The binder covers a patch of helices and loops, where nonpolar side chains lie among charged ones, on a PilT protein domain protein from Pseudomonadota. All structures and binding outcomes here are computed predictions, not measurements.

Target sequence: MGSGVGPLNFILDTNAVIYLQKGLLDETLPHGRIAISMISEIELRGFPGLVTDQETRLLRFLDSIQIIGLSHDIKEEAIRLRRDHRLKLPDAIIAATAITYGAVLLSNDEHLHGVTGLNCRKLALKQ

Starting minibinder: QSPEEIFQFFKNQFEILVFMTGSAEDLEKNFKSFLEYLKENTDDEEIIEYFIDRYERELARLKQ

Predicted structure:
Amino acid sequence: MGSGVGPLNFILDTNAVIYLQKGLLDETLPHGRIAISMISEIELRGFPGLVTDQETRLLRFLDSIQIIGLSHDIKEEAIRLRRDHRLKLPDAIIAATAITYGAVLLSNDEHLHGVTGLNCRKLALKQ
Amino acid sequence: QSPEEIFQFFKNQFEILVFMTGSAEDLEKNFKSFLEYLKENTDDEEIIEYFIDRYERELARLKQ
């Protein structure tokens, strides 16, 4: 297990980060390296009505994880996913990021669970 | 892995734990899992005590 050199294990989609932020998970996260797409950062930080305390907590969290930009390989995979699975652009980029890195996508979005080549796992939520 | 790399990895993991934890009850449960994971990766008592101290400070904050 390497802190600075190990492979990326998990990617959270945008809603999964919101579940973390709101304390809604009924489990701990799996052990390993966690990242998000920069698309999720944009969605989270660009949310209208984000108050100062919430933003401060969010920025501290974002500083502790890897944020992955749009590489050529991710772009090409997102194009395929848009055509083959009719994903909206943010979802296509997030799924493409997970596929490109060989990471497990942590997401409760049913539309993503049918995507070819994507290893997607649901998070248990508090009732 | 250097001790500094291990420390930084777990420091980042601890920040994720703080972000996701909204109650003292949840913090206690989540830190138990964190500490088990940490001890699987280091025997360094100074590193372990650092995270125990961080946990105690976070627990005090949540109780206020």

Each round mutates the parent, the best design so far.

## Round 1

The mutations are glutamate 5 to aspartate and glutamate 15 to aspartate. Binder Glu5 makes a backbone hydrogen bond with target Ser3, and Glu15 forms a salt bridge with target Arg60. Together they greatly weaken predicted binding, and no reliable pose emerges. Aspartate keeps the charge but may be too short for the bridge, though either mutation could be responsible.

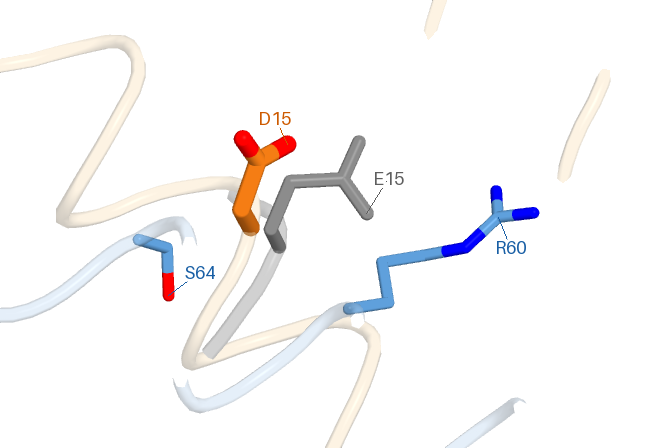
Glutamate 15 to aspartate near target Arg60 and Ser64, with the old side chain gray, the new one orange and target residues blue. The close-ups each come from a single predicted structure, whose polar contacts are dashed; the text counts only contacts that most of the models share.

## Round 2

Methionine 20, which rests against target Leu20 and Leu25, changes to glutamine. The complex shows severely impaired binding in the prediction. Gln20 keeps Leu20 and meets Thr28 but loses Leu25. In this parent, a polar amide may be a poor substitute beside the leucines.

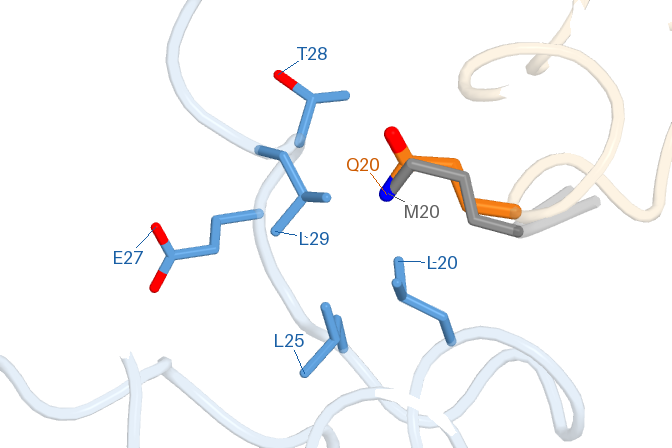
Methionine 20 to glutamine, with target Leu20, Leu25 and Thr28.

## Round 3

Glutamate 15 to arginine and isoleucine 16 to valine alter the partner of target Arg60 and a residue lying against target Phe61 and Ile65. The result is predicted to bind far more loosely than the parent. Its placement is uncertain. Arg15 would probably repel Arg60, and valine offers less nonpolar surface, but their effects cannot be separated.

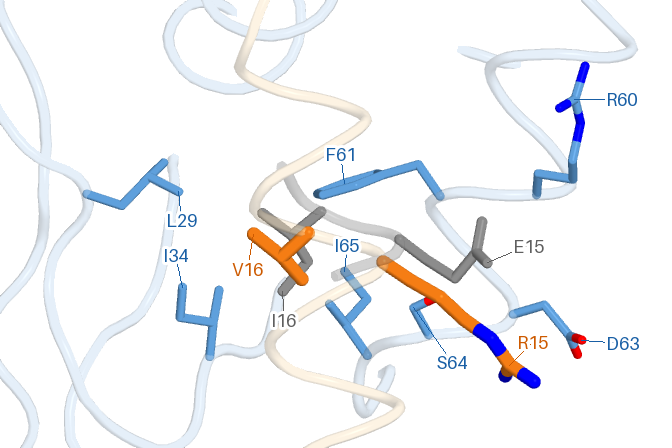
Glutamate 15 to arginine and isoleucine 16 to valine, with target Arg60, Phe61 and Ile65.

## Round 4

Glutamate 5 to valine comes with serine 33 to proline. Glu5 hydrogen-bonds with target Ser3, while Ser33 grazes target Thr28 and His31. Applied to the parent, the pair strongly disfavors modelled binding and leaves the pose unresolved. Proline lacks a backbone NH and may disrupt the binder's second helix.

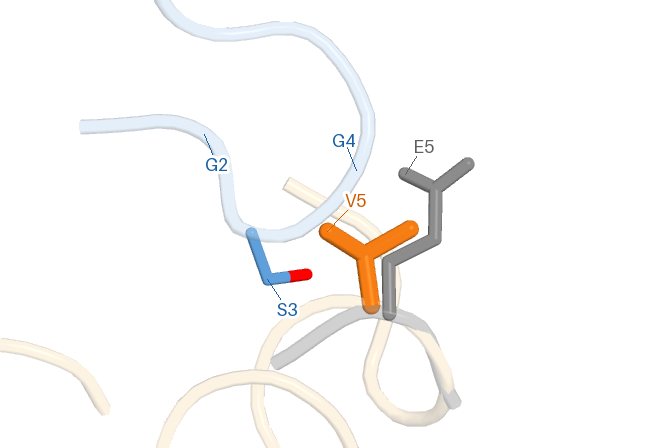
Glutamate 5 to valine, overlaid on the earlier pose near target Gly2, Ser3 and Gly4.

## Round 5

Glutamine 13, in the binder's first helix, hydrogen-bonds to the backbone of target Gly32. The glutamine 13 to arginine variant behaves as an improved binder in the prediction and becomes the parent. Arg13 bonds to the backbone of target Leu29, Pro30 and Gly32. Its long reach and multiple donors likely suit the loop's exposed carbonyls. Binder Tyr37 also gains a bond to Gly32.

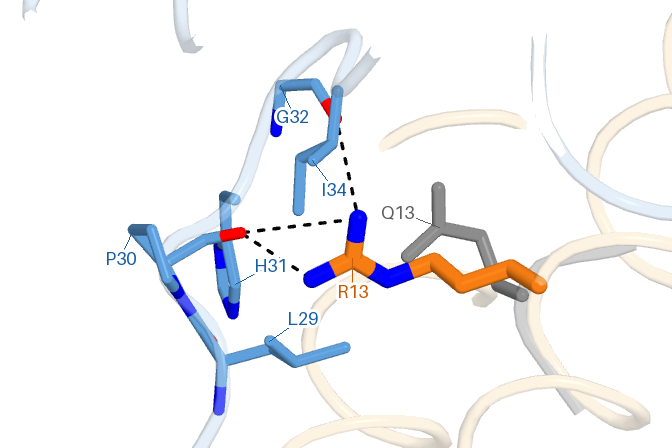
Glutamine 13 to arginine, with target Leu29, Pro30 and Gly32.

## Round 6

The mutations are phenylalanine 9 to aspartate and valine 18 to tyrosine. Phe9 lies against target Arg33, and Val18 only brushes target Arg57. They sharply weaken predicted binding, with no dependable pose. Losing the ring's packing may outweigh any attraction between aspartate and Arg33, or the bulky tyrosine may interfere.

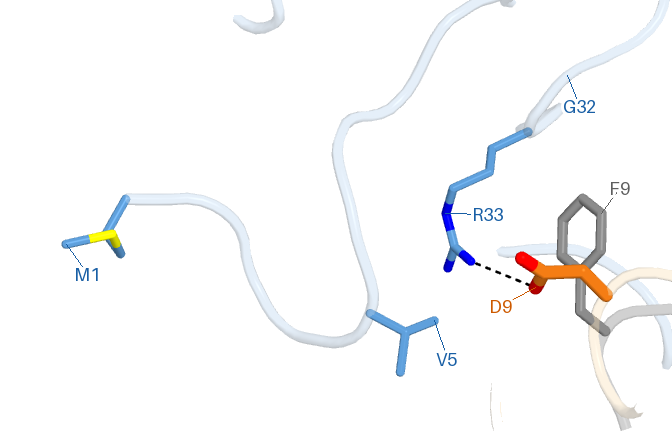
Phenylalanine 9 to aspartate, with target Gly32 and Arg33.

## Round 7

Phenylalanine 9 to tyrosine adds a hydroxyl to the ring beside target Arg33. Following this mutation, computed binding is badly impaired. Tyr9 keeps Arg33 and hydrogen-bonds to the Gly32 backbone, but binder Ile16 loses target Leu29 and Ile65, and Met20 loses Leu29. The hydroxyl may shift the helix, although contacts are also gained elsewhere and the explanation is uncertain.

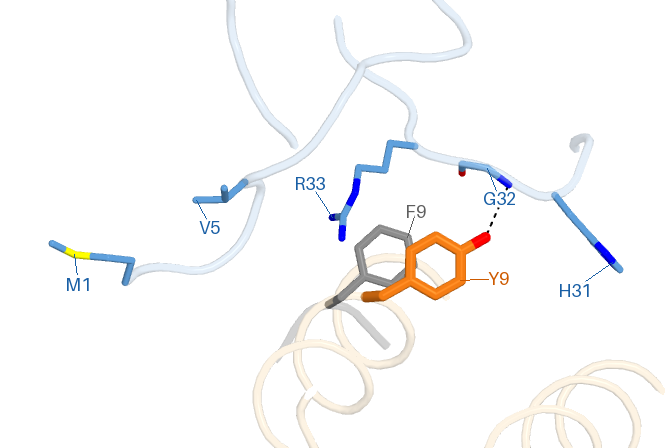
Phenylalanine 9 to tyrosine, with target Gly32 and Arg33.

## Round 8

Tyrosine 37 to arginine replaces a second-helix residue that leans on target His31 and hydrogen-bonds to the Gly32 backbone. The resulting binder is expected to be much looser than the parent, and the model cannot place it with confidence. Arginine can donate hydrogen bonds too, so the missing aromatic ring is a plausible cause.

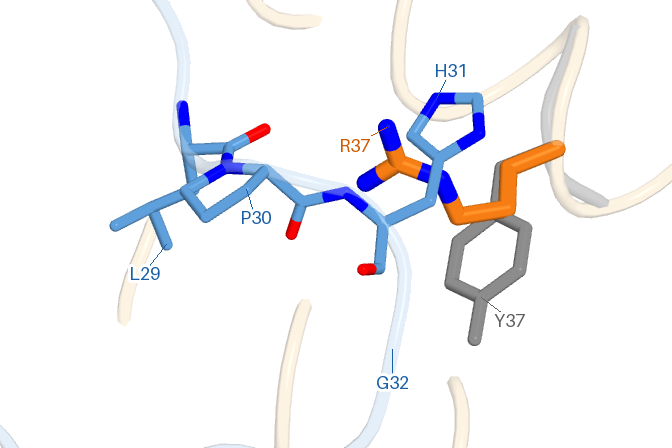
Tyrosine 37 to arginine, overlaid on the earlier pose near target His31 and Gly32.

## Round 9

This round combines isoleucine 16 to glutamate and phenylalanine 19 to tyrosine. Ile16 touches target Leu29, Phe61 and Ile65. Phe19 nestles among target Val17, Leu20, Gln21, Arg57 and Phe61. The pair heavily disfavors predicted binding and yields no settled pose. Both put polar groups into largely nonpolar surroundings, where shedding water is probably costly.

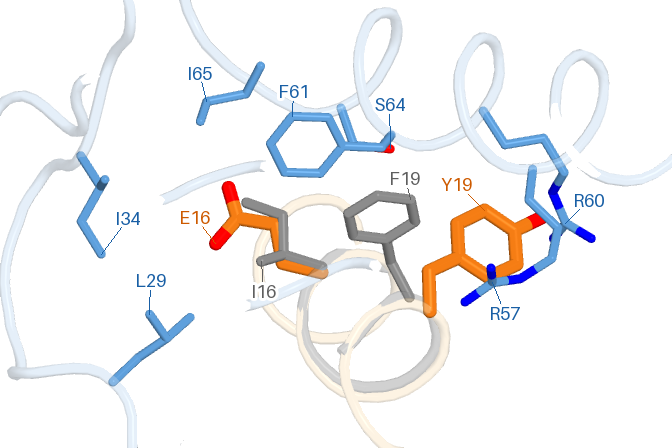
Isoleucine 16 to glutamate and phenylalanine 19 to tyrosine, overlaid on the earlier pose near target Leu29, Arg57, Phe61 and Ile65.

## Round 10

Phenylalanine 19 to tryptophan enlarges the ring in that same pocket, and serine 33 to asparagine changes a contact with target Thr28. The variant behaves as a seriously compromised binder in the model, without a trustworthy pose. Tryptophan may be too large, though Asn33 could contribute.

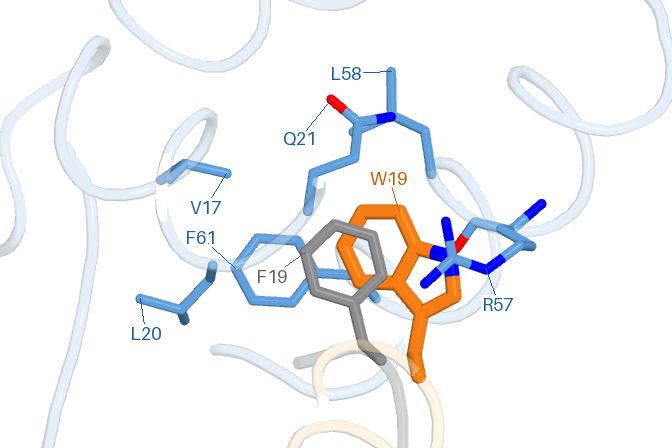
Phenylalanine 19 to tryptophan, overlaid on the earlier pose near target Val17, Leu20 and Phe61.

## Round 11

The mutations are glutamine 1 to methionine and asparagine 30 to phenylalanine. Gln1 skims target Val5, and Asn30 lightly touches target Glu27 and Thr28. Together they greatly weaken predicted binding, and the pose is indeterminate. Such faint original contacts do not explain the loss.

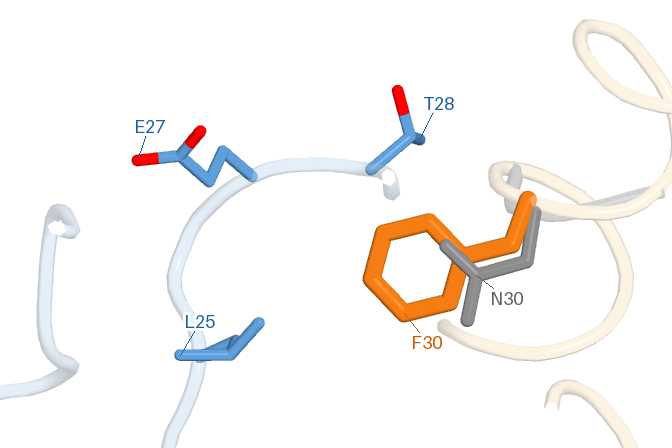
Asparagine 30 to phenylalanine, overlaid on the earlier pose near target Leu25, Glu27 and Thr28.

## Round 12

Glutamate 5 to leucine accompanies phenylalanine 9 to arginine. Glu5 has no persistent target contact in this parent, while Phe9 rests on target Arg33. Afterward, modelled binding is severely impaired and no credible pose remains. Arg9 would trade ring packing for a like charge beside Arg33, making it the likelier cause.

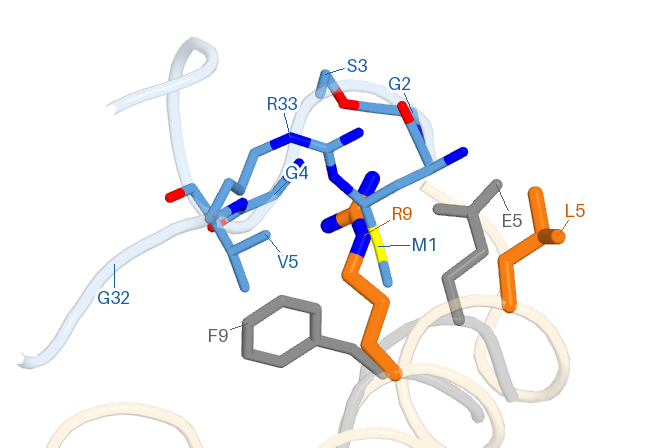
Glutamate 5 to leucine and phenylalanine 9 to arginine, overlaid on the earlier pose near target Ser3, Val5 and Arg33.

## Round 13

This round tests glycine 22 to leucine with asparagine 30 to phenylalanine. Gly22, in a binder loop, makes no lasting target contact, and Asn30 grazes target Glu27 and Thr28. The result is a tighter predicted binder and becomes the parent.

Leu22 lies against target Lys22 and Gly23, while Phe30 covers target Asp26, Glu27 and Thr28. Binder Lys29 gains a hydrogen bond to that Asp26's backbone, although Ile16 and Met20 lose some packing. The larger side chains probably extend the interface over the loop. Neither earns sole credit, especially as Phe30 fared poorly in round 11.

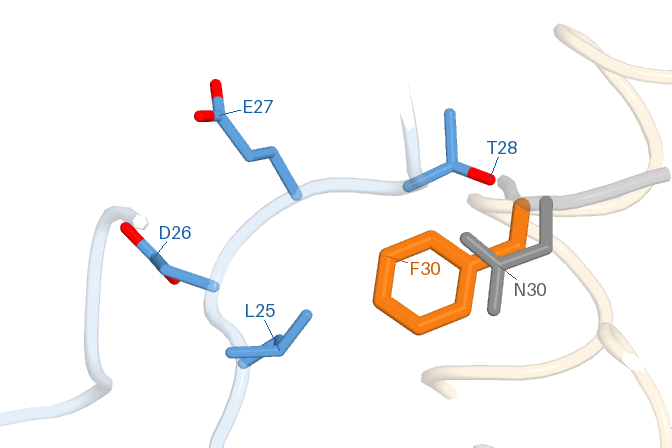
Asparagine 30 to phenylalanine, with target Asp26, Glu27 and Thr28.

## Round 14

Arginine 13 to valine is paired with glutamate 40 to valine. Arg13 bonds to the backbone of target Leu29, Pro30 and Gly32, whereas Glu40 just reaches target His31. Applied to the parent, they strongly disfavor computed binding, leaving no convincing pose. Valine's side chain cannot replace the hydrogen bonds of Arg13, which likely explains much of the loss.

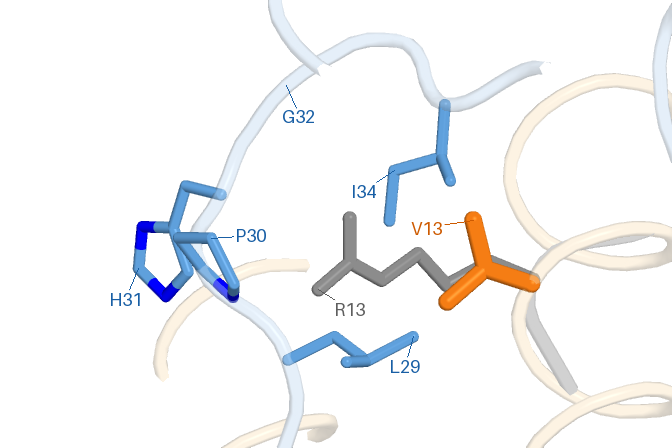
Arginine 13 to valine, overlaid on the earlier pose near target Leu29, Pro30 and Gly32.

## Round 15

The mutations are glutamate 5 to threonine and phenylalanine 19 to aspartate. Glu5 touches target Gly2, and Phe19 fills its pocket, now including target Leu58. The variant behaves as a far poorer binder in the prediction. It adopts a different pose, with Thr5 making no stable contact and Asp19 forming a salt bridge to target Lys22. That bridge apparently cannot replace a buried ring.

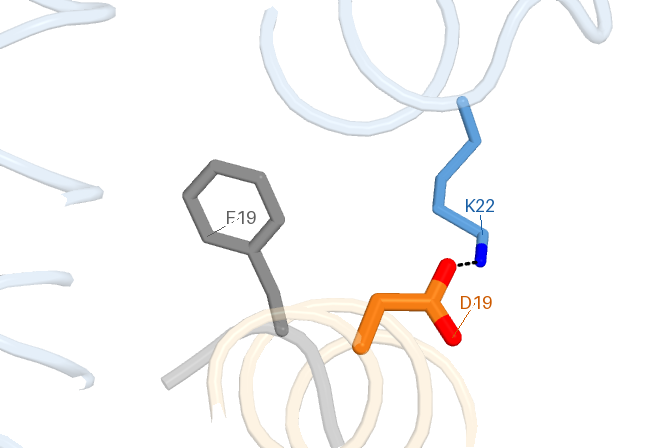
Phenylalanine 19 to aspartate near target Lys22, with the old binder overlaid on the new pose.

## Round 16

Methionine 20 to glutamine returns, with Met20 now touching target Leu20, Leu25 and Thr28. It leaves predicted binding about as it is, and the parent stays. Gln20 keeps Leu20 and hydrogen-bonds to the backbone of target Glu27, while binder Ile16 regains target Ile65. These contacts, or support from Leu22 and Phe30, may offset the cost seen in round 2.

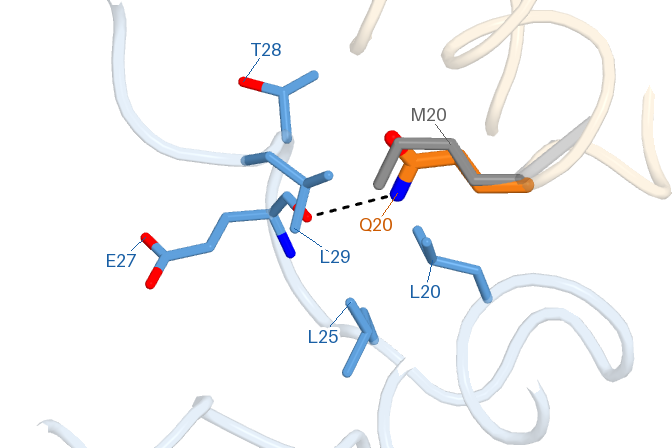
Methionine 20 to glutamine, with target Leu20, Leu25, Glu27 and Thr28.

## Round 17

Glutamine 1 to methionine is combined with phenylalanine 34 to glutamate. Gln1 touches target Met1 and hydrogen-bonds to its backbone, while Phe34 has no regular target contact. The complex shows improved predicted binding, and both mutations are kept.

Binder Met1 rests on target Val5, and Glu34 stays clear of the target. Binder Met20 regains target Leu29 and Ser33 bonds to target His31, while Arg13 loses its bond to Leu29. A small repositioning may be responsible, but neither mutation is isolated, and Met1 was also in the poor round 11 variant.

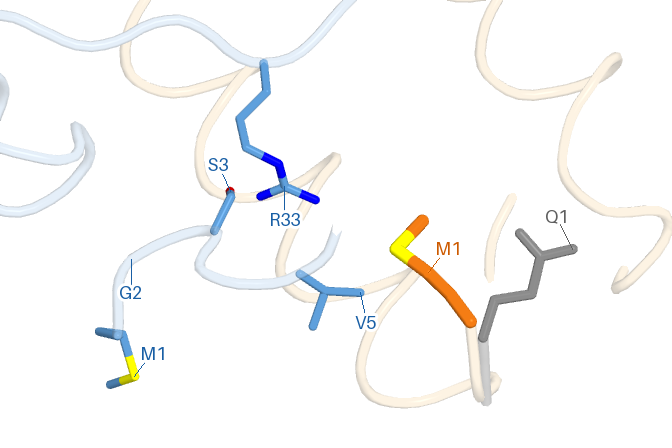
Glutamine 1 to methionine, with target Met1 and Val5.

## What the predictions favor

The best design comes from round 17 and carries Met1, Arg13, Leu22, Phe30 and Glu34. Its modelled interface is confident, and its predicted binding is far better than the starting design's.

Final sequence: MSPEEIFQFFKNRFEILVFMTLSAEDLEKFFKSELEYLKENTDDEEIIEYFIDRYERELARLKQ

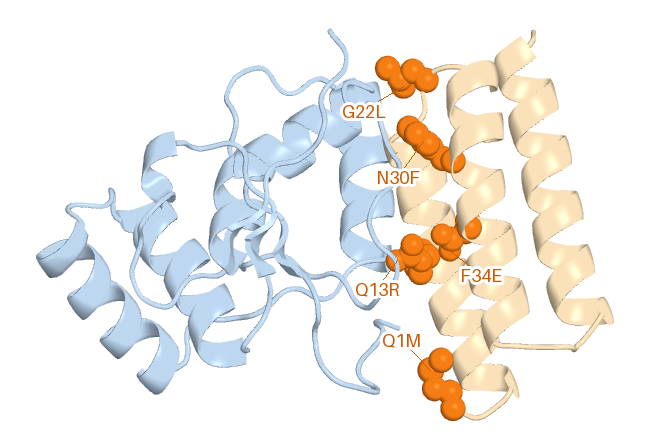
The final complex, with the target pale blue, the binder pale orange and side chains that differ from the start as orange spheres.

The predictions favor a nonpolar center on the binder's first helix: Phe19 among target Val17, Leu20, Leu58 and Phe61, Ile16 against Leu29 and Phe61, and Met20 by Leu20 and Leu25. Every replacement at 16 or 19 fares badly, though always alongside another mutation. Position 20 tolerates glutamine only in the later parent.

Around this center, single mutations support a long hydrogen-bond donor, Arg13, facing the target's loop backbone, an aromatic Tyr37 beside His31, and phenylalanine over tyrosine at binder position 9. Paired mutations suggest keeping Glu15 opposite target Arg60 and placing bulky nonpolar side chains at binder positions 22 and 30.

The models argue against charge at binder positions 16 and 19, positive residues facing target Arg33 or Arg60, and proline within the second helix. They also show that an added hydrogen bond or salt bridge may not make up for lost packing.